A binder for this site on a nitroreductase from Arsenicicoccus faces a mixed surface: arginines, acidic side chains and exposed backbone lie among tryptophans. The chemical problem is to cover the nonpolar parts while compensating polar groups for the water they lose.

Target sequence: MARMRLEDLPATGTCDLTTIGRRSGTERTVEIWFVRVDGAVHVVGTPGPRSWIANLRADPRASLSFGDSEFRVVATEVTDVSAREHVARGAWDVQPWYTAQGHSIDDWVARSPMVRLALTP

The starting design, a helical minibinder of 71 residues: NSSSSAEEAAERERLYNFLRRIFKAIRETLARLLAEAMASGDEEGIARVLYLMRIHQIFKDAVQDDYNDND

Modelled complex:
Amino acid sequence: MARMRLEDLPATGTCDLTTIGRRSGTERTVEIWFVRVDGAVHVVGTPGPRSWIANLRADPRASLSFGDSEFRVVATEVTDVSAREHVARGAWDVQPWYTAQGHSIDDWVARSPMVRLALTP
Amino acid sequence: NSSSSAEEAAERERLYNFLRRIFKAIRETLARLLAEAMASGDEEGIARVLYLMRIHQIFKDAVQDDYNDND
Repeated sequence: MARMRLEDLPATGTCDLTTIGRRSGTERTVEIWFVRVDGAVHVVGTPGPRSWIANLRADPRASLSFGDSEFRVVATEVTDVSAREHVARGAWDVQPWYTAQGHSIDDWVARSPMVRLALTP
Repeated sequence: NSSSSAEEAAERERLYNFLRRIFKAIRETLARLLAEAMASGDEEGIARVLYLMRIHQIFKDAVQDDYNDND
């Protein structure tokens, strides 16, 4: 079976995101949506605190599993308000799941945990 | 002591992994039901499935945050 490259991921889908537990140092896995915005893969969680981003703030190394493929990645948190709005609106344009969670776009921009993923060098 | 603590951690991990499989199966079912409701133009069905997707995500967030925060 040919291995999928990160660039071959669809515009959106669900994946397993594995982070390093900030207290234990062991791997912790969540299922989460990803979305491609401006060619880069992003993970945007529902508004509110989420443990997976707390883990990434402590150690930005992660892996993303989709189908039979696994990618070792490094997360960069999206903190600039304009960049956050761009990513949130990009997600809303391609995946209705984001619009269905009972939060306004303003809530997503202000309070969603949001990271951009890049392949480990 | 350390033996009892290791057994508790292993049991919590097994339960967490089981719940992850359940949440994935629920998501896949809801995605299918949404596609079917959209294809048939069933506006009430669409609204119901979207609501269930929201409830599912609330429970999933709570479970995932609890497990990973107690790490």

All structures and binding effects here are model predictions, and experiments might show something different.

## Variant 1: position 31

The first edit is A to M at position 31, in the binder's first helix, where alanine makes no lasting contact. Predicted affinity improves, and this becomes the current lead. Methionine lies against target W33 and W97, probably bridging a gap to the aromatic rings that alanine cannot span.

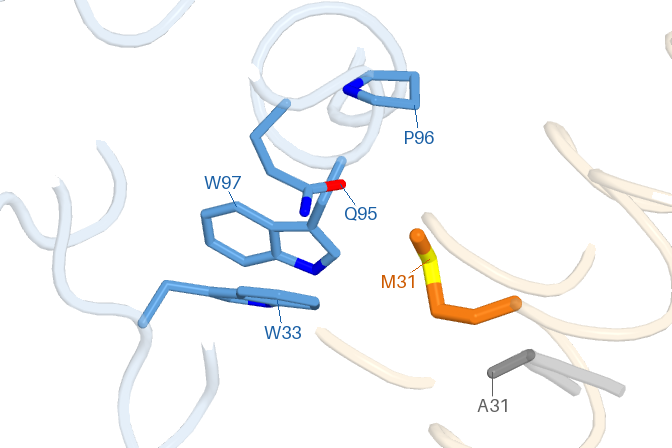
A to M at position 31 near target W33 and W97, with the old side chain gray, the new one orange and target residues blue. The close-ups each come from a single predicted structure, whose polar contacts are dashed; a bond that most other predictions lack is treated as absent in the text.

## Variant 2: position 57

Q to A at position 57 shortens a second-helix residue touching target T46, W97 and Q101. Carrying it, the binder forms a weaker predicted interaction than the current lead does. Alanine keeps only W97, and other binder residues lose packing too, so the longer side chain may help seat the helix.

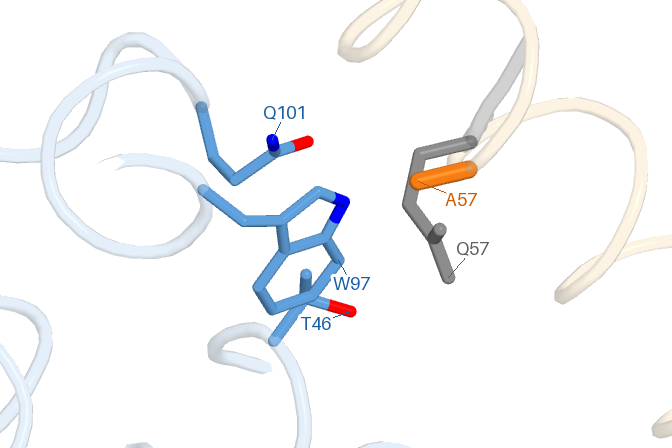
Q to A at position 57, with target T46, W97 and Q101.

## Variant 3: position 65

D to Q at position 65 replaces a second-helix aspartate that pairs with target R50 and hydrogen-bonds to S51. The modelled complex seems more loosely bound. Glutamine still bonds to S51 but loses R50, suggesting that the negative charge matters.

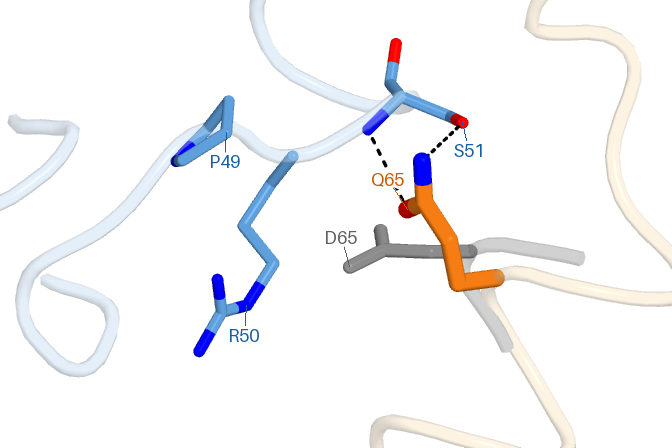
D to Q at position 65, beside target R50 and S51.

## Variant 4: position 68

Late in the second helix, N to L at position 68 changes a residue resting on target R28 alone. The edit is expected to improve binding and is carried forward. Leucine keeps R28 and adds target V30, S51 and W52, apparently filling a partly hydrophobic patch that the amide leaves unused.

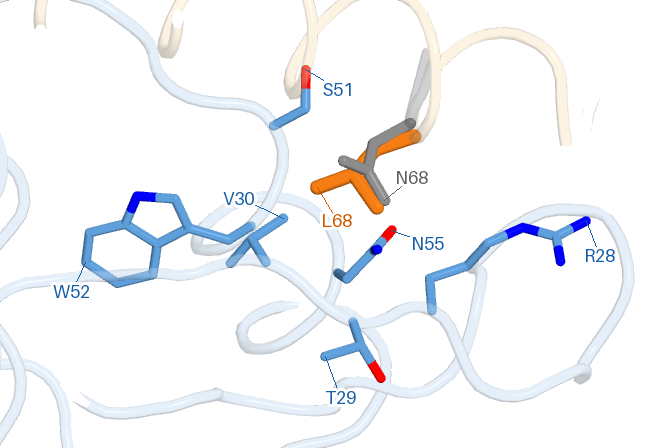
N to L at position 68, among target R28, V30, S51 and W52.

## Variant 5: position 65

D to K at position 65 reverses the charge lying against target R50 and S51. With it in place, predicted binding is far weaker than for the current lead. Lysine finds no stable partner, plausibly because R50 repels it. That fits the milder penalty for neutral glutamine.

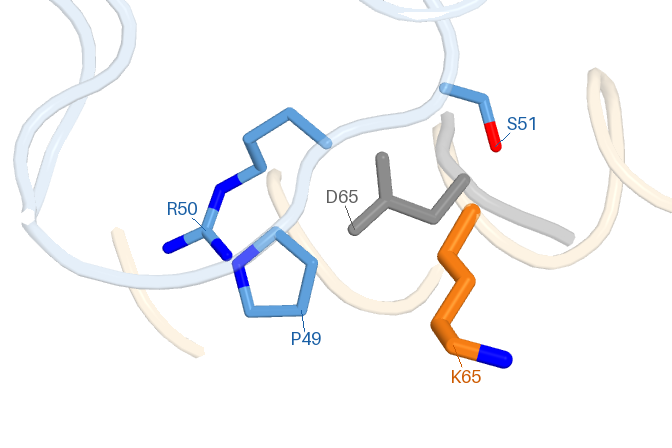
D to K at position 65, beside target R50 and S51.

## Variant 6: position 71

D to S at position 71 alters the binder's last residue, which hydrogen-bonds to the target loop from R22 to S24 and forms a salt bridge with R28. Versus the current lead, this is predicted to be an equally good binder, and aspartate stays. Serine gives up the loop and hydrogen-bonds to R28. Contacts made by a potentially mobile chain end may be worth less than they appear.

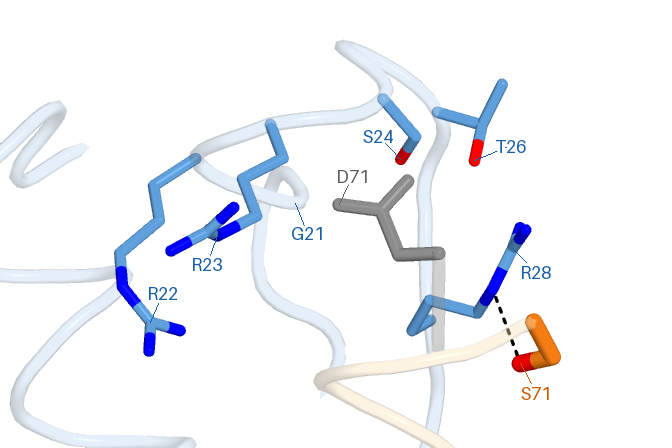
D to S at position 71, with target G21 to S24 and R28.

## Variant 7: positions 13 and 57

E to H at position 13 replaces a first-helix partner of target R28, while Q to E at position 57 puts a charge against target W97. Predicted affinity is compromised. Histidine only grazes R28, and the new glutamate touches target W97 and Q101. Either the lost salt bridge or a partly buried carboxylate could be responsible.

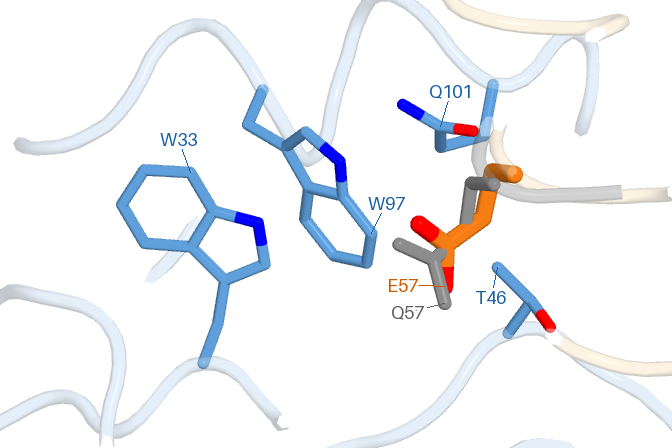
Q to E at position 57, near target W97 and Q101.

## Variant 8: positions 68 and 71

L to Q at position 68 changes the residue covering target V30 and W52, and D to N at position 71 neutralizes the side chain holding the target's R22 loop. Carrying both, the binder forms a weaker modelled interaction than the current lead does. Glutamine bonds to target N55 but leaves V30 and W52, while asparagine releases the loop. Since serine is tolerated at 71, I suspect the lost leucine, though neither edit is isolated.

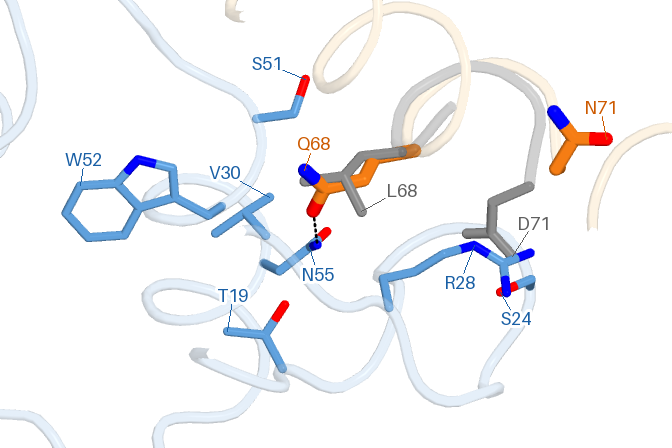
L to Q at position 68 and D to N at position 71, with target S24, R28, V30, W52 and N55.

## Variant 9: position 16

Y to D at position 16 replaces a first-helix tyrosine hydrogen-bonded to the backbone of target T29. The computed complex seems more loosely bound. Aspartate makes no persistent contact, presumably being too short to reach that strand, and binder Q64 also loses its bond to the backbone of target E31.

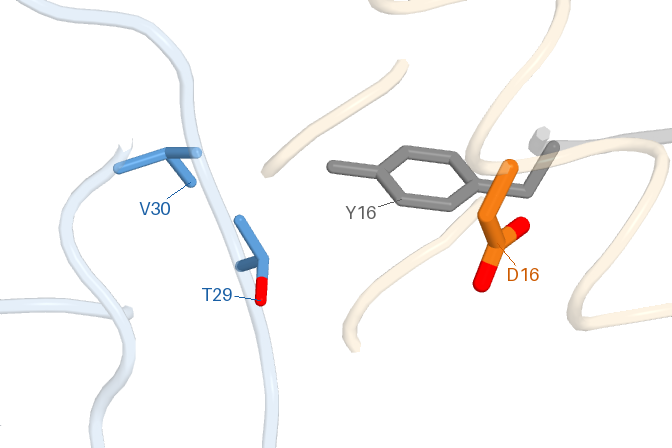
Y to D at position 16, opposite target T29 and V30.

## Variant 10: positions 20 and 67

R to N at position 20 removes a first-helix arginine that pairs with target D16 and touches T29. Alongside it, Y to R at position 67 replaces a second-helix ring lying on target R28. The pair is expected to weaken binding greatly. Asparagine scarcely reaches T29, and the new arginine sits against R28. Charge repulsion and the lost salt bridge may both contribute.

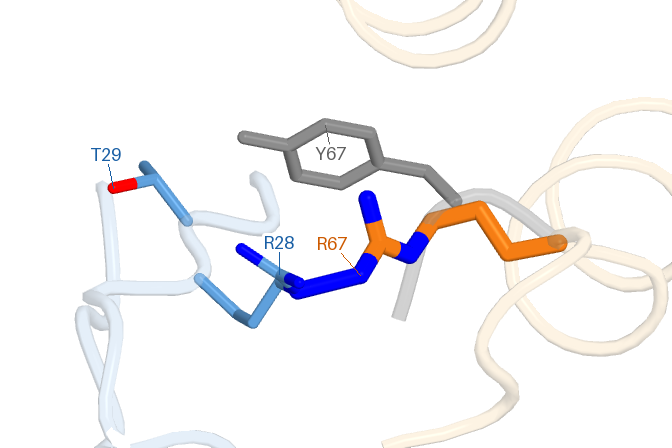
Y to R at position 67, with target R28 and T29.

## Variant 11: position 68

L to M at position 68 exchanges the hydrophobic side chain on target R28, V30, S51 and W52. With it in place, computed binding is weaker than for the current lead. Methionine touches the same residues, so these contacts do not explain the loss. Leucine's branched, less flexible shape may simply fit better.

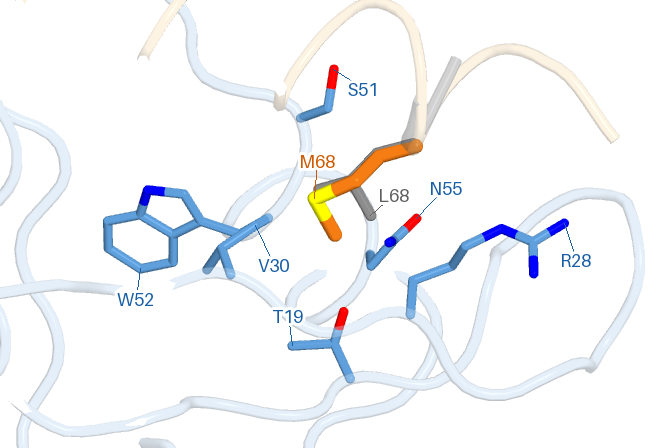
L to M at position 68, among target R28, V30, S51 and W52.

## Variant 12: position 67

Y to E at position 67 substitutes an acid for the ring on target R28. Versus the current lead, this variant is predicted to be the weaker binder. Glutamate forms no lasting contact despite its complementary charge, and binder L68 slips off target R28 and V30. The ring probably offers the arginine a flat surface and helps position the leucine.

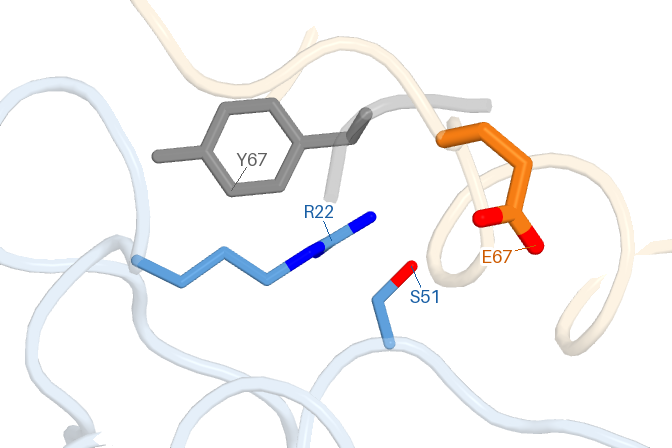
Y to E at position 67, with the old binder overlaid on the new pose near target R22 and S51.

## Variant 13: positions 20 and 28

R to F at position 20 gives up the salt bridge to target D16, and E to Q at position 28 changes a first-helix residue with no regular target partner. The modelled complex seems more tightly bound, and both edits join the current lead. Phenylalanine spreads over target D16, T29, V30 and E31, while binder K24 takes over the pairing with D16. Glutamine remains out of contact. Ring packing is the likelier explanation, but removing the charge at 28 could also help.

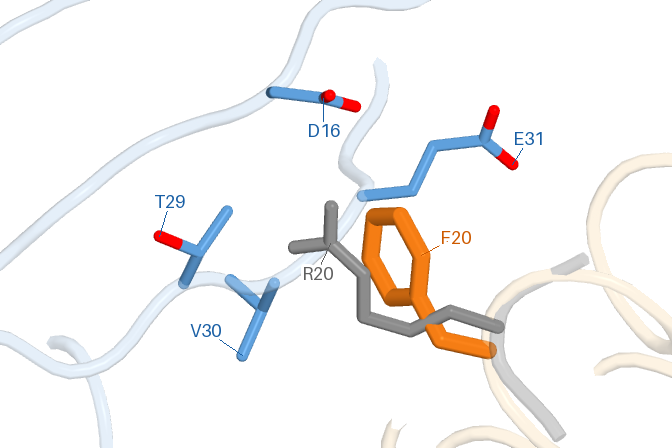
R to F at position 20, over target D16, T29, V30 and E31.

## Variant 14: position 4

S to L at position 4 changes a residue early in the first helix, clear of the target. It is expected to leave binding as is, and is not kept. Leucine also makes no contact, so its hydrophobic surface presumably has nothing to cover.

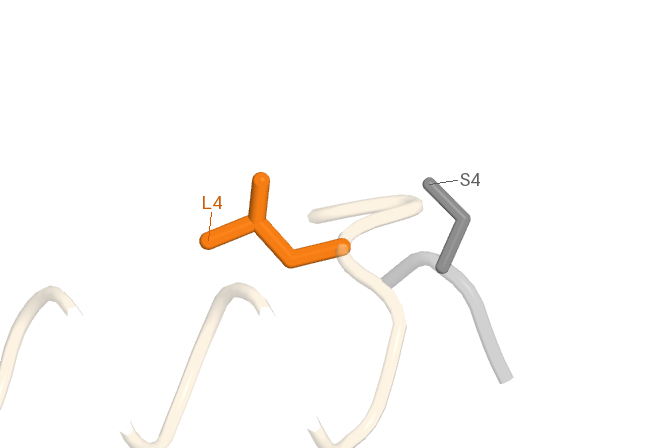
S to L at position 4, with the old binder overlaid on the new pose and no target residue near enough to draw.

## Variant 15: position 69

D to N at position 69 neutralizes a second-helix aspartate that pairs with target R22 and hydrogen-bonds to R23 and S51. Predicted binding is about the same as for the current lead, which stands. Asparagine hydrogen-bonds to all of them, which apparently makes up for the salt bridge.

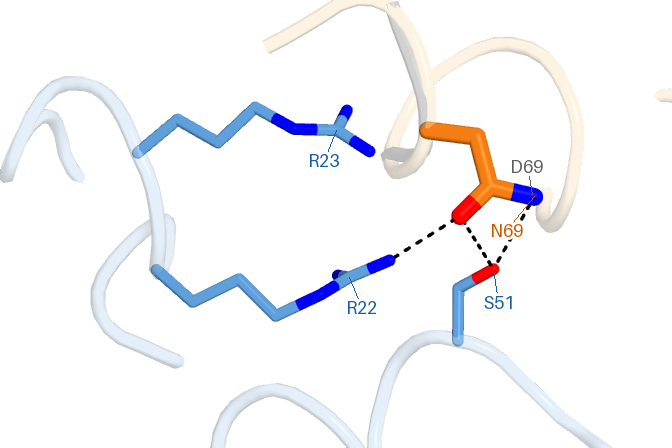
D to N at position 69, with target R22, R23 and S51.

## Variant 16: positions 2 and 69

S to P at position 2, away from the interface, accompanies D to N at position 69, again replacing the partner of target R22. This is modelled as an equally good binder, and neither edit is retained. Proline stays clear of the target, while asparagine bonds to target R22 and S51, again suggesting that a neutral polar group suffices.

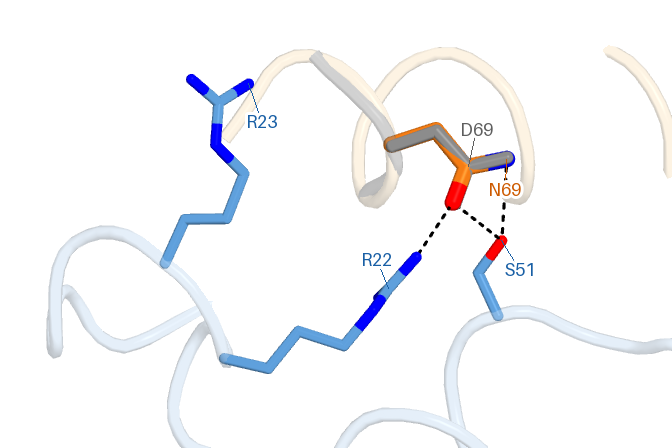
D to N at position 69, beside target R22, R23 and S51.

## What the target wants

The best design is variant 13, predicted to bind far better than the start, with a confidently modelled interface. It carries R to F at position 20, E to Q at position 28, A to M at position 31 and N to L at position 68.

Final sequence: NSSSSAEEAAERERLYNFLFRIFKAIRQTLMRLLAEAMASGDEEGIARVLYLMRIHQIFKDAVQDDYLDND

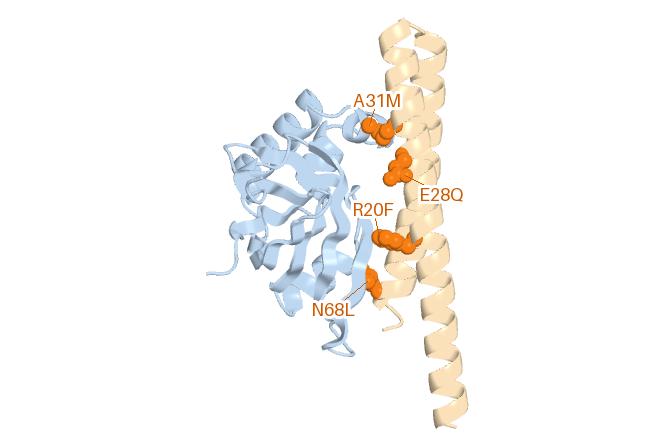
The final complex, with the target pale blue, the binder pale orange and side chains that differ from the start as orange spheres.

The predictions favor nonpolar packing from both binder helices: methionine at 31 against target W33, leucine at 68 against target V30 and W52, and probably phenylalanine at 20 across the strand bearing target T29. Around these, they favor keeping binder Y16 for its backbone hydrogen bond, Q57 for its reach across target W97 and Q101, D65 for its charge beside target R50, and Y67 for its ring on target R28. Binder R27, K60, D61 and Q64 add polar contacts whose importance is untested.

The same predictions argue against a neutral or, especially, positive residue at 65, short side chains at 16 and 57, a charge in place of the ring at 67, and an amide or even methionine at 68. They are more forgiving at the binder's ends, where the edits at 2 and 4, asparagine at 69 and serine at 71 change little.